# Substitutions in a nanobody against Sm D2

The surface covered by this binder was a stretch of β-strands and nearby loops, together with the C-terminal tail, on small nuclear ribonucleoprotein Sm D2 from Fagaceae. It offered exposed backbone groups and a patch of leucine and methionine, bordered by asparagines and charged side chains.

Target sequence: MEEDVVKNEEEEFNTGPLSVLMMSVKNNTQVLINCRNNKKLLGRVRAFDRHCNMVLENVREMWTEVPKTGKGKKKAHPVNKDRFISKMFLRGDSVIIVLRNPK

Starting nanobody (VHH, 118 residues): QVQLQESGGGLVQAGGSLRLSCAASGTISRFFIMGWYRQAPGKERELVAGIFSSGSTNYADSVKSRFTISRDNAKNTVYLQMNSLKPEDTAVYYCAAIAYTRDEDDYWGQGTQVTVSS

Co-folded model of the target and the binder:
Amino acid sequence: MEEDVVKNEEEEFNTGPLSVLMMSVKNNTQVLINCRNNKKLLGRVRAFDRHCNMVLENVREMWTEVPKTGKGKKKAHPVNKDRFISKMFLRGDSVIIVLRNPK
Amino acid sequence: QVQLQESGGGLVQAGGSLRLSCAASGTISRFFIMGWYRQAPGKERELVAGIFSSGSTNYADSVKSRFTISRDNAKNTVYLQMNSLKPEDTAVYYCAAIAYTRDEDDYWGQGTQVTVSS
């Protein structure tokens, strides 16, 4: 029986619900993160904790904006935006879903 | 509603090149993040490359400098140029259209097989 494995934080992260994040750290692979305020992040997890606070690297942040009305009477259509962020901290309470393999 | 059709897969020797195409119908591809995922037997699906509405691109580290994603808005088609292919690139490649917001659906193609022989 592997009685010490349950107490090892790294072993717990390898097999538990946070394994999606650990695999990104270990394999330097990208995850897609749906955040509150309808933003998505595509990036690599550098570090995380049990509350899903994360340090992310080489992130593409994605969202939409409705620009202020130009000429004409029709409402402006949403515009897709993205920006690059080389490194960022993400609070775990901002995370809704983390996808390593979107379905 | 978007439908995606991949083409261009096949068998190629190591060091060779292939160009994958993904034709989109319905919604114009520039309104989505267009990308390619791949899945090798016994492995999890991984993101290979993406191209954003802005035209900015994103690549997995394992394919960076060898693969190039591009888009032809007139043809509503996304391409993946794969150079210097290695046996570890063998996989089913899937085209994907990923919505910018979580309120919209994502769309996937059926996949095209790429096999790189040593």

Residues are numbered sequentially along each chain, without an antibody numbering scheme. All structures and binding effects described here were predicted by computation, and none is an experimental finding.

At the start, the binder's CDR loops gathered around target Lys40, Met62, Asn80 and Asp82. Its framework also took part: Tyr37 and Trp108 lay against target Pro102, while Glu44 and Asp61 formed salt bridges with target Arg100 and Arg44, respectively. Each mutant was made from, and compared with, the best design so far, called the working design.

## 1. A99D

Binder Ala99, in CDR3, hydrogen-bonded through its backbone to target Lys40. In predicted standing, A99D fell far below the working design and was dropped.

The mutant could not be placed reliably on the target. A backbone bond needs a close approach, which may have left little room for a larger, charged side chain, even near a lysine.

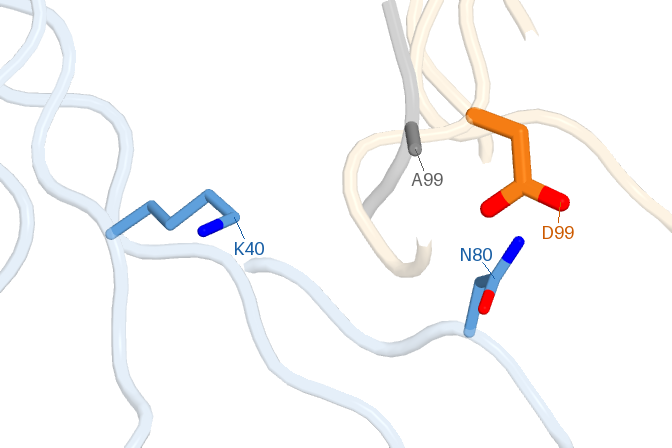
Close-up of A99D, with the old side chain in gray, the new one in orange, and target Lys40 and Asn80 in blue. These views use one predicted model apiece and draw its polar contacts as dashes; the discussion ignores those that don't recur across predictions.

## 2. Y100H

Binder Tyr100, in CDR3, rested against target Met62 and Asn80. With Y100H introduced, the prediction was much looser binding, so tyrosine stayed.

No dependable binding geometry emerged. Histidine is also a polar ring, but it is shorter and perhaps could not reach as far across these strands.

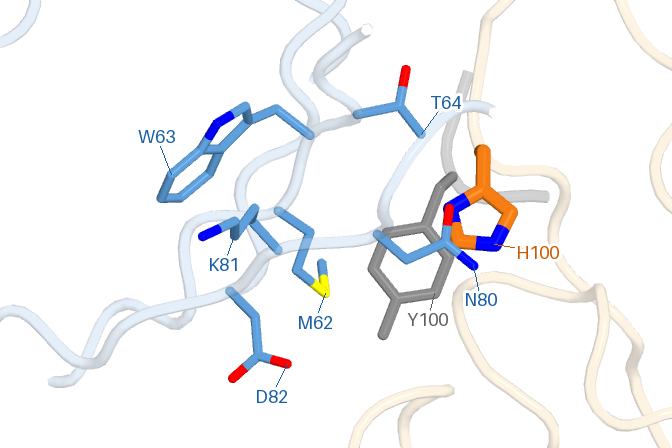
Y100H beside target Met62, Thr64, Asn80 and Asp82.

## 3. F52R and T101Y

Binder Phe52, in CDR2, lay across target Arg60, Met62 and Asp82, while Thr101 in CDR3 grazed target Lys40 and Thr64. F52R with T101Y left the modelled hold far looser than the working design's, and neither was kept.

The complex was too uncertain to assign contacts. Replacing an aromatic ring with a positive charge beside target Arg60 was a plausible cause, but the substitutions were not tested separately.

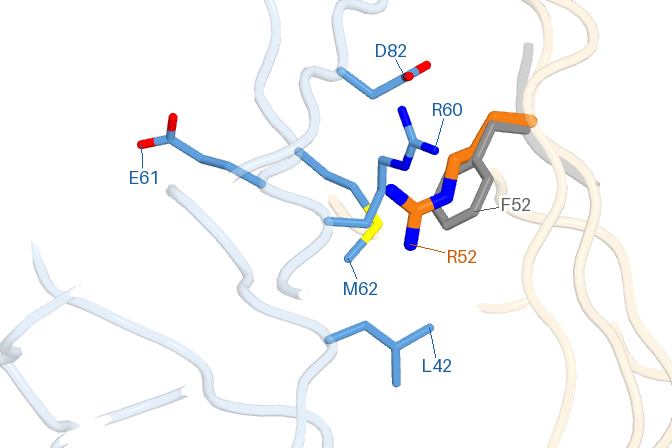
F52R, with the mutant laid onto the earlier design's pose, near target Leu42, Arg60, Met62 and Asp82.

## 4. F32N

Binder Phe32, in CDR1, made only glancing contact with target Asn80. F32N was predicted to leave the nanobody binding less tightly and was set aside.

The mutant had no well-defined placement, and so faint a contact did not explain the loss. The ring may have helped support the binder's own loops.

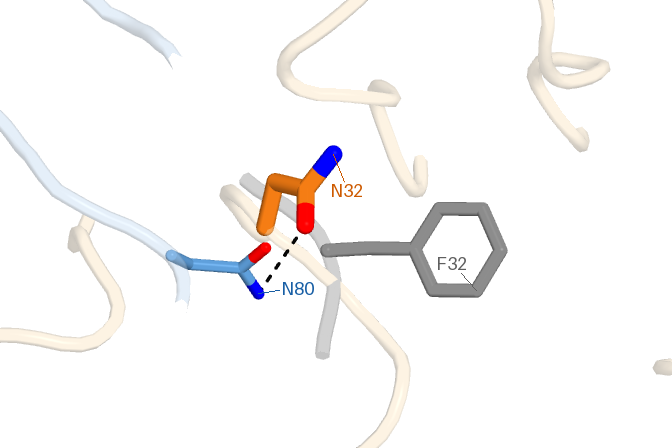
F32N next to target Asn80.

## 5. S56P

Binder Ser56, in CDR2, sat at the fringe of target Arg60 and Asp82. The computed verdict on S56P was an impaired binder, and serine remained.

No trustworthy complex was obtained. Proline restricts the backbone and removes its amide hydrogen, so it may have distorted the loop carrying binder Phe52 and Ser54.

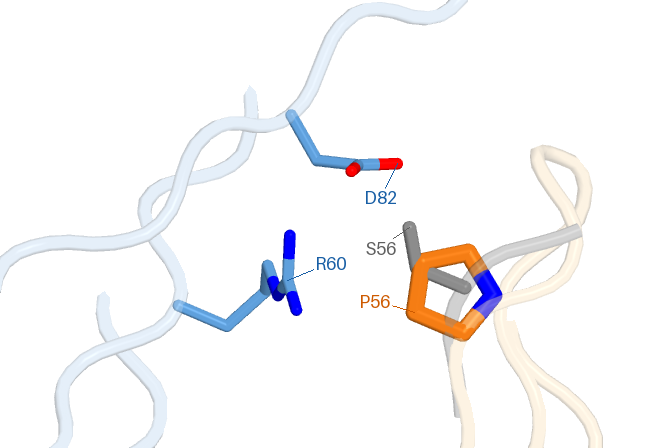
S56P near target Arg60 and Asp82.

## 6. F32T and Y59S

Binder Phe32 brushed target Asn80, and Tyr59 in CDR2 hydrogen-bonded through its backbone to target Arg44. Edited by F32T and Y59S, the nanobody was expected to bind far less strongly, and the pair was discarded.

Its position on the target was unresolved. Both substitutions exchanged an aromatic ring for a small polar group, possibly weakening loop support, though their shares of the loss were unknown.

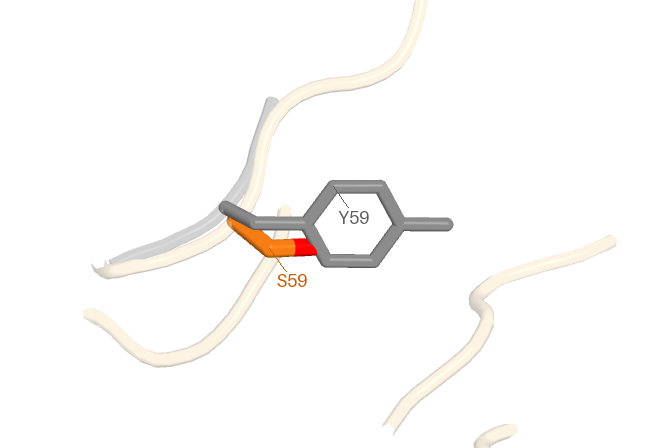
Y59S, with the mutant laid onto the earlier design's pose and no target residue close enough to draw.

## 7. T101R

Binder Thr101 lightly touched target Lys40 and Thr64. Set against the working design, T101R outperformed it in predicted binding and was carried forward.

The arginine still only skimmed those residues. Elsewhere, binder Tyr37 gained packing against target Asn101, and binder Asp106 gained a hydrogen bond to the backbone of target Lys103. Local contacts did not explain the improvement, which may have come from better seating against the target's tail.

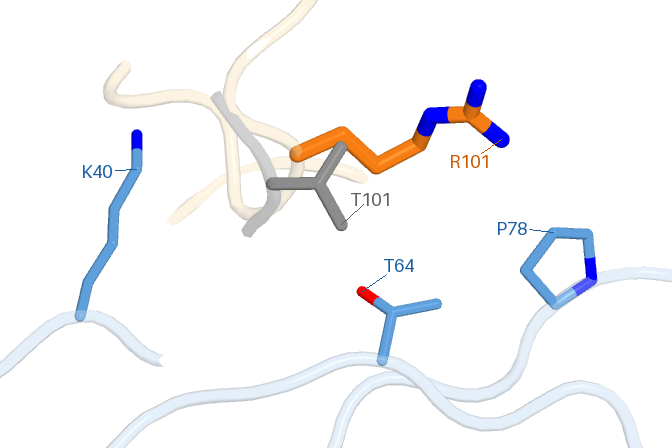
T101R with target Lys40, Thr64 and Pro78.

## 8. R102Q

Binder Arg102, in CDR3, leaned on target Asn34 and hydrogen-bonded to target Asn38. Introducing R102Q gave tighter predicted binding, and this mutant became the working design.

The glutamine nestled among target Asn34, Asn38 and Lys40 and hydrogen-bonded to the backbone of Cys35 and Lys39. Binder Ser53 lost its bond to target Asn80. A shorter, neutral amide, able to donate and accept hydrogen bonds, probably suited this lysine-flanked turn better than arginine did.

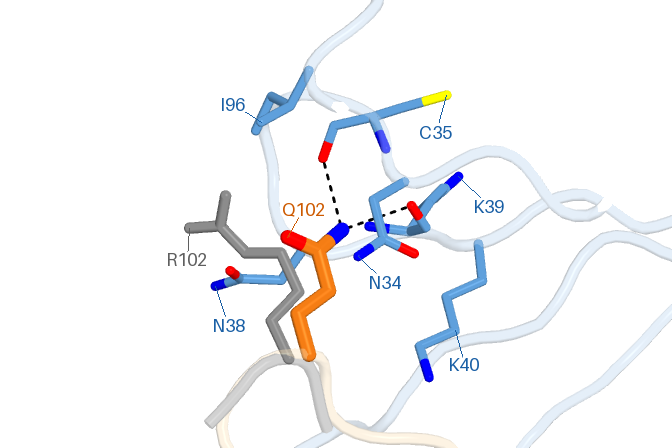
R102Q among target Asn34, Cys35, Asn38, Lys39 and Lys40.

## 9. Y100R and Q102G

Binder Tyr100 now hydrogen-bonded to target Asp82 as well as covering Met62 and Asn80, and binder Gln102 held the backbone of target Cys35 and Lys39. Y100R with Q102G loosened the computed hold, so the working design stood.

Binder Arg100 lay against target Thr64 and bonded to Asn80, while binder Gly102 made a backbone bond to target Lys103. In CDR1, Ser29 gained a backbone bond to target Asn80, and Phe32 met target Lys40 and Met62. Losing the glutamine's bonds may have outweighed these gains, although this mutant isolated neither substitution.

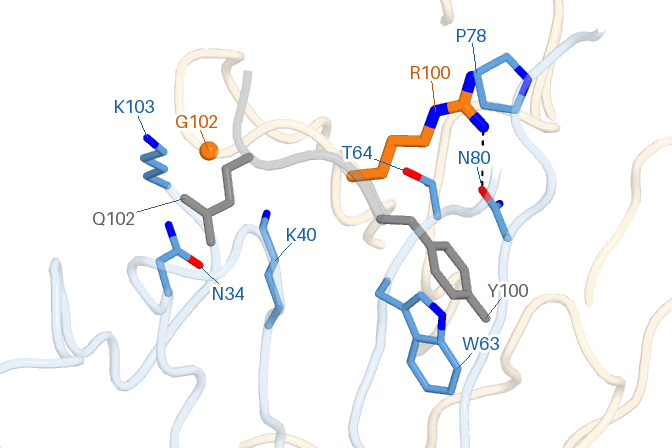
Y100R and Q102G with target Asn34, Lys40, Thr64, Asn80 and Lys103.

## 10. I98Y

Binder Ile98, in CDR3, sat against target Leu32 and Pro102. By prediction, I98Y left the nanobody binding much less tightly, and isoleucine was retained.

No reliable arrangement was found. This small nonpolar site probably could not accommodate a long ring with a polar tip.

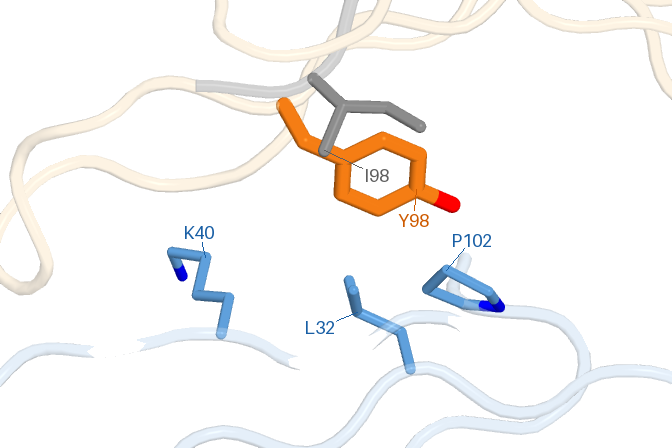
I98Y near target Leu32, Lys40 and Pro102.

## 11. A99P and D106Q

Binder Ala99 made its backbone bond to target Lys40, while Asp106, also in CDR3, contacted target Pro102 and bonded to the backbone of Lys103. The modelled verdict on A99P with D106Q was a severely impaired binder, and both were rejected.

The bound geometry was uncertain. Proline could have disrupted the backbone bond, and glutamine could have disturbed the fit at the tail; either or both might have been responsible.

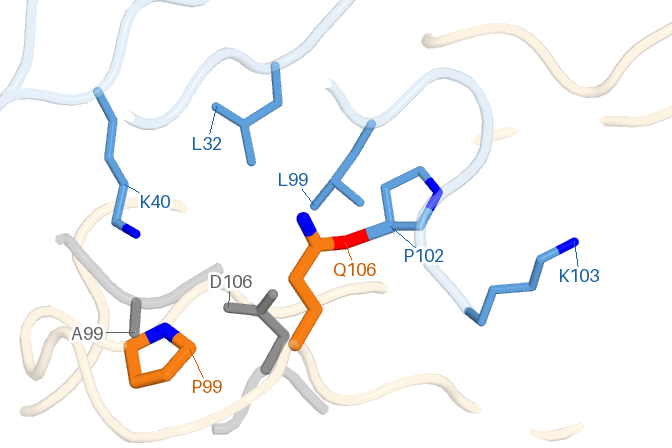
A99P and D106Q with target Leu32, Lys40, Pro102 and Lys103.

## 12. Y100E

Binder Tyr100 covered target Met62 and Asn80 and hydrogen-bonded to Asp82. With Y100E, the nanobody was expected to bind far less strongly, and the substitution was not adopted.

No convincing complex resulted. Glutamate removed the ring and would have brought negative charge toward target Asp82, both likely penalties.

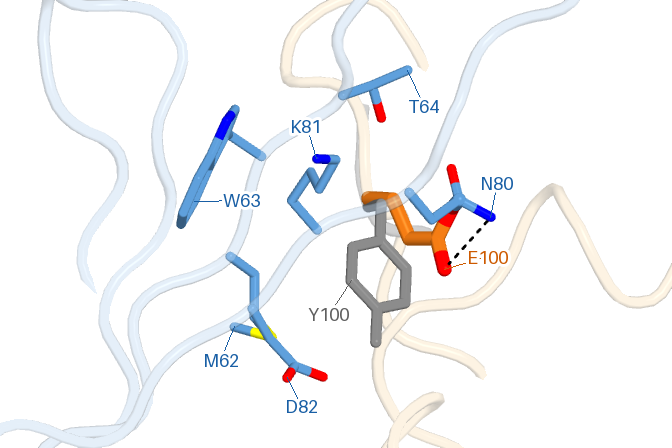
Y100E beside target Met62, Thr64, Asn80 and Asp82.

## 13. S53N

Binder Ser53, in CDR2, was in marginal contact with target Asn80 and Asp82. In predicted standing, S53N roughly matched the working design, which was left unchanged.

Asparagine touched the same residues just as faintly. The position seemed to have room for either small polar side chain.

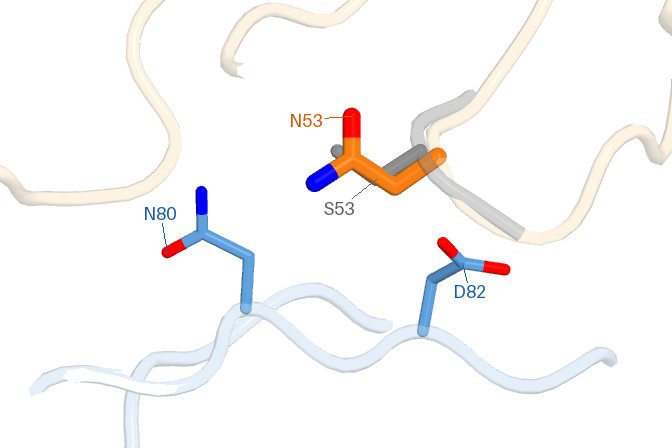
S53N near target Asn80 and Asp82.

## 14. S54D

Binder Ser54, in CDR2, hydrogen-bonded to target Asp82. Once S54D was introduced, modelled binding was much looser, so serine was kept.

The new carboxylate sat close to that of target Asp82. Binder Phe52 lost its packing on that residue, binder Phe31 its backbone bond to target Asn80, and binder Tyr37 its contact with target Asn101. Repulsion in place of a hydrogen bond probably unsettled the wider interface.

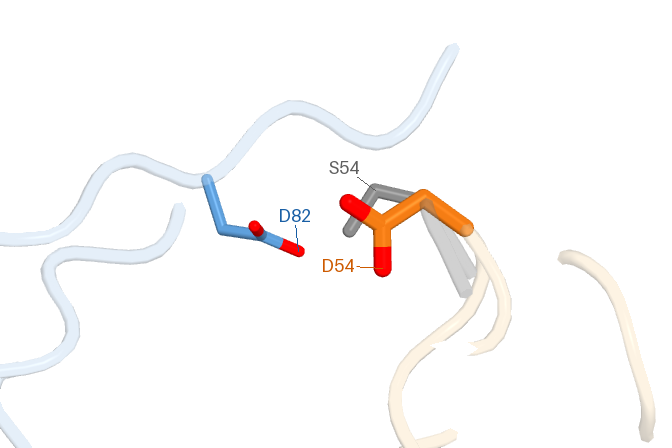
S54D next to target Asp82.

## 15. S54L and Q102V

Binder Ser54 bonded to target Asp82, and binder Gln102 to the backbone of target Cys35 and Lys39. S54L with Q102V left the predicted hold far looser than the working design's, and neither went forward.

Leucine found no stable contact. Valine still lay against target Asn34, Asn38 and Lys40 but made no hydrogen bonds. Nonpolar bulk appeared to be a poor replacement for polar bonds, though the cost could not be divided between the sites.

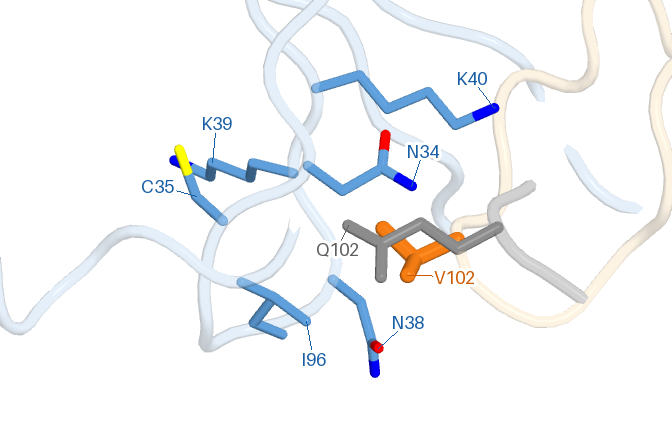
Q102V among target Asn34, Cys35, Asn38, Lys39 and Lys40.

## 16. F31Y and Y100R

Binder Phe31, in CDR1, made a backbone bond to target Asn80, and binder Tyr100 engaged target Met62, Asn80 and Asp82. F31Y with Y100R was predicted to leave the nanobody binding more tightly, and both entered the working design.

Binder Tyr31 kept the backbone bond, while binder Arg100 rested on target Thr64 and hydrogen-bonded to Asn80. The backbones of binder Ser29 and Arg30 also bonded to target Asn80. Binder Phe32 gained packing against target Lys40 as binder Gln102 lost it.

Similar CDR1 contacts had appeared in mutant 9, suggesting that the arginine let this loop settle closer. A contribution from F31Y could not be excluded.

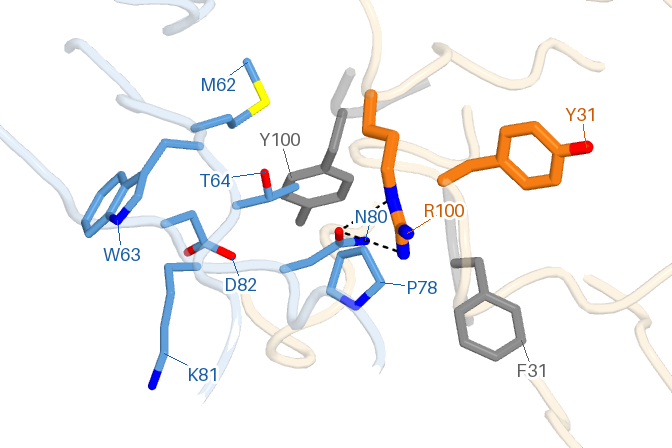
F31Y and Y100R with target Met62, Thr64, Pro78, Asn80 and Asp82.

## 17. R100M

Binder Arg100 lay along target Thr64 and hydrogen-bonded to target Asn80. For R100M, the computed verdict was a greatly impaired binder, and arginine stayed.

Methionine preserved the packing but not the hydrogen bond, and binder Gln102 lost its bond to the backbone of target Lys39. Together with the histidine and glutamate results, this suggested that the position needed both reach and a hydrogen-bond donor, which tyrosine and arginine each supply.

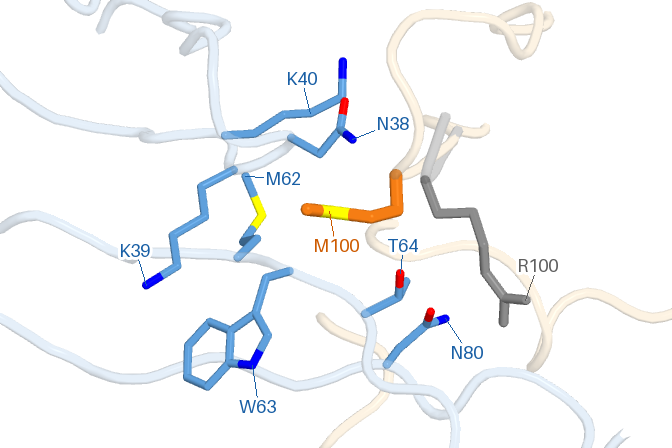
R100M near target Lys39, Lys40, Met62, Thr64 and Asn80.

## 18. S56D

Binder Ser56 scarcely contacted target Arg60 and Asp82. Edited by S56D, the nanobody was expected to bind about as strongly as before, and the working design was unchanged.

The aspartate packed against target Arg60 and formed a salt bridge with it, but also approached target Asp82. Attraction and repulsion may have roughly cancelled.

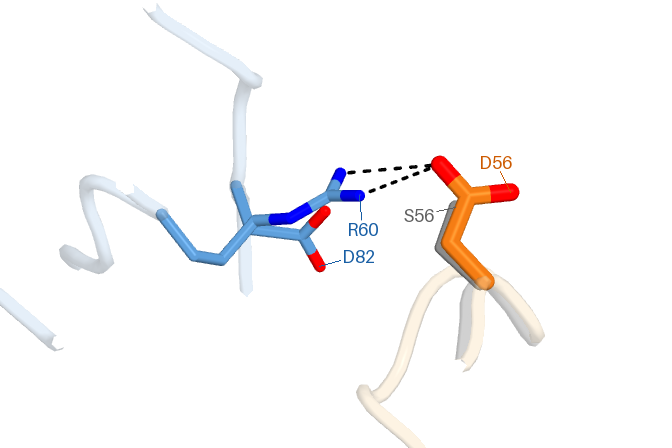
S56D with target Arg60 and Asp82.

## The final design

The best design overall was mutant 16, which carried F31Y, Y100R, T101R and R102Q. Its predicted binding was far better than the starting nanobody's, and its interface was modelled with confidence.

Final sequence: QVQLQESGGGLVQAGGSLRLSCAASGTISRYFIMGWYRQAPGKERELVAGIFSSGSTNYADSVKSRFTISRDNAKNTVYLQMNSLKPEDTAVYYCAAIARRQDEDDYWGQGTQVTVSS

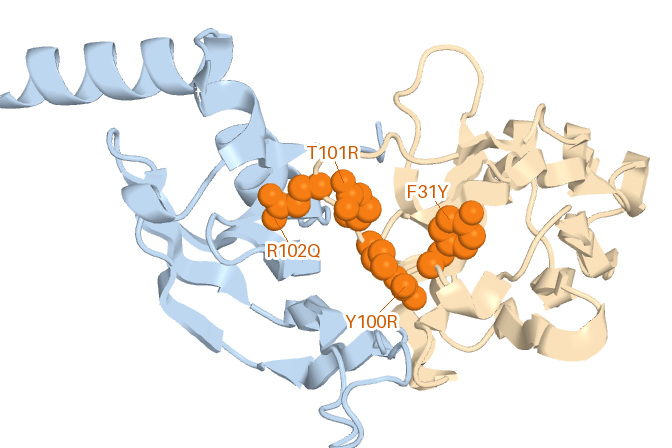
The whole final complex, with the target in pale blue, the binder in pale orange and the side chains that differ from the start as orange spheres.

## What this target wants from a binder

The predictions favored well-placed hydrogen bonds around a modest nonpolar patch. Target Asn80 was a hub, engaged by the backbone of binder residues 29 to 31 and by binder position 100, where a long hydrogen-bond donor was preferred. Arginine there, paired with Tyr31, did best. Binder Gln102 suited the exposed backbone of target Cys35 and Lys39, and the small hydroxyl of binder Ser54 suited target Asp82. Arginine at binder position 101 helped without a clear contact of its own.

For packing, the favored design kept aromatic rings at binder positions 32 and 52 against target Met62, isoleucine at 98 against target Pro102, and a small alanine at 99, whose backbone met target Lys40. The framework's salt bridges and aromatic contacts with the tail persisted but were never varied. Binder positions 53 and 56 tolerated asparagine and aspartate, respectively, without gain.

The predictions argued against acidic side chains at binder positions 54, 99 and 100, histidine or methionine at 100, tyrosine at 98, asparagine at 32 and proline at 56. Arginine at 52, leucine at 54, proline at 99, and glycine or valine at 102 also looked unfavorable, though each was seen only alongside another substitution.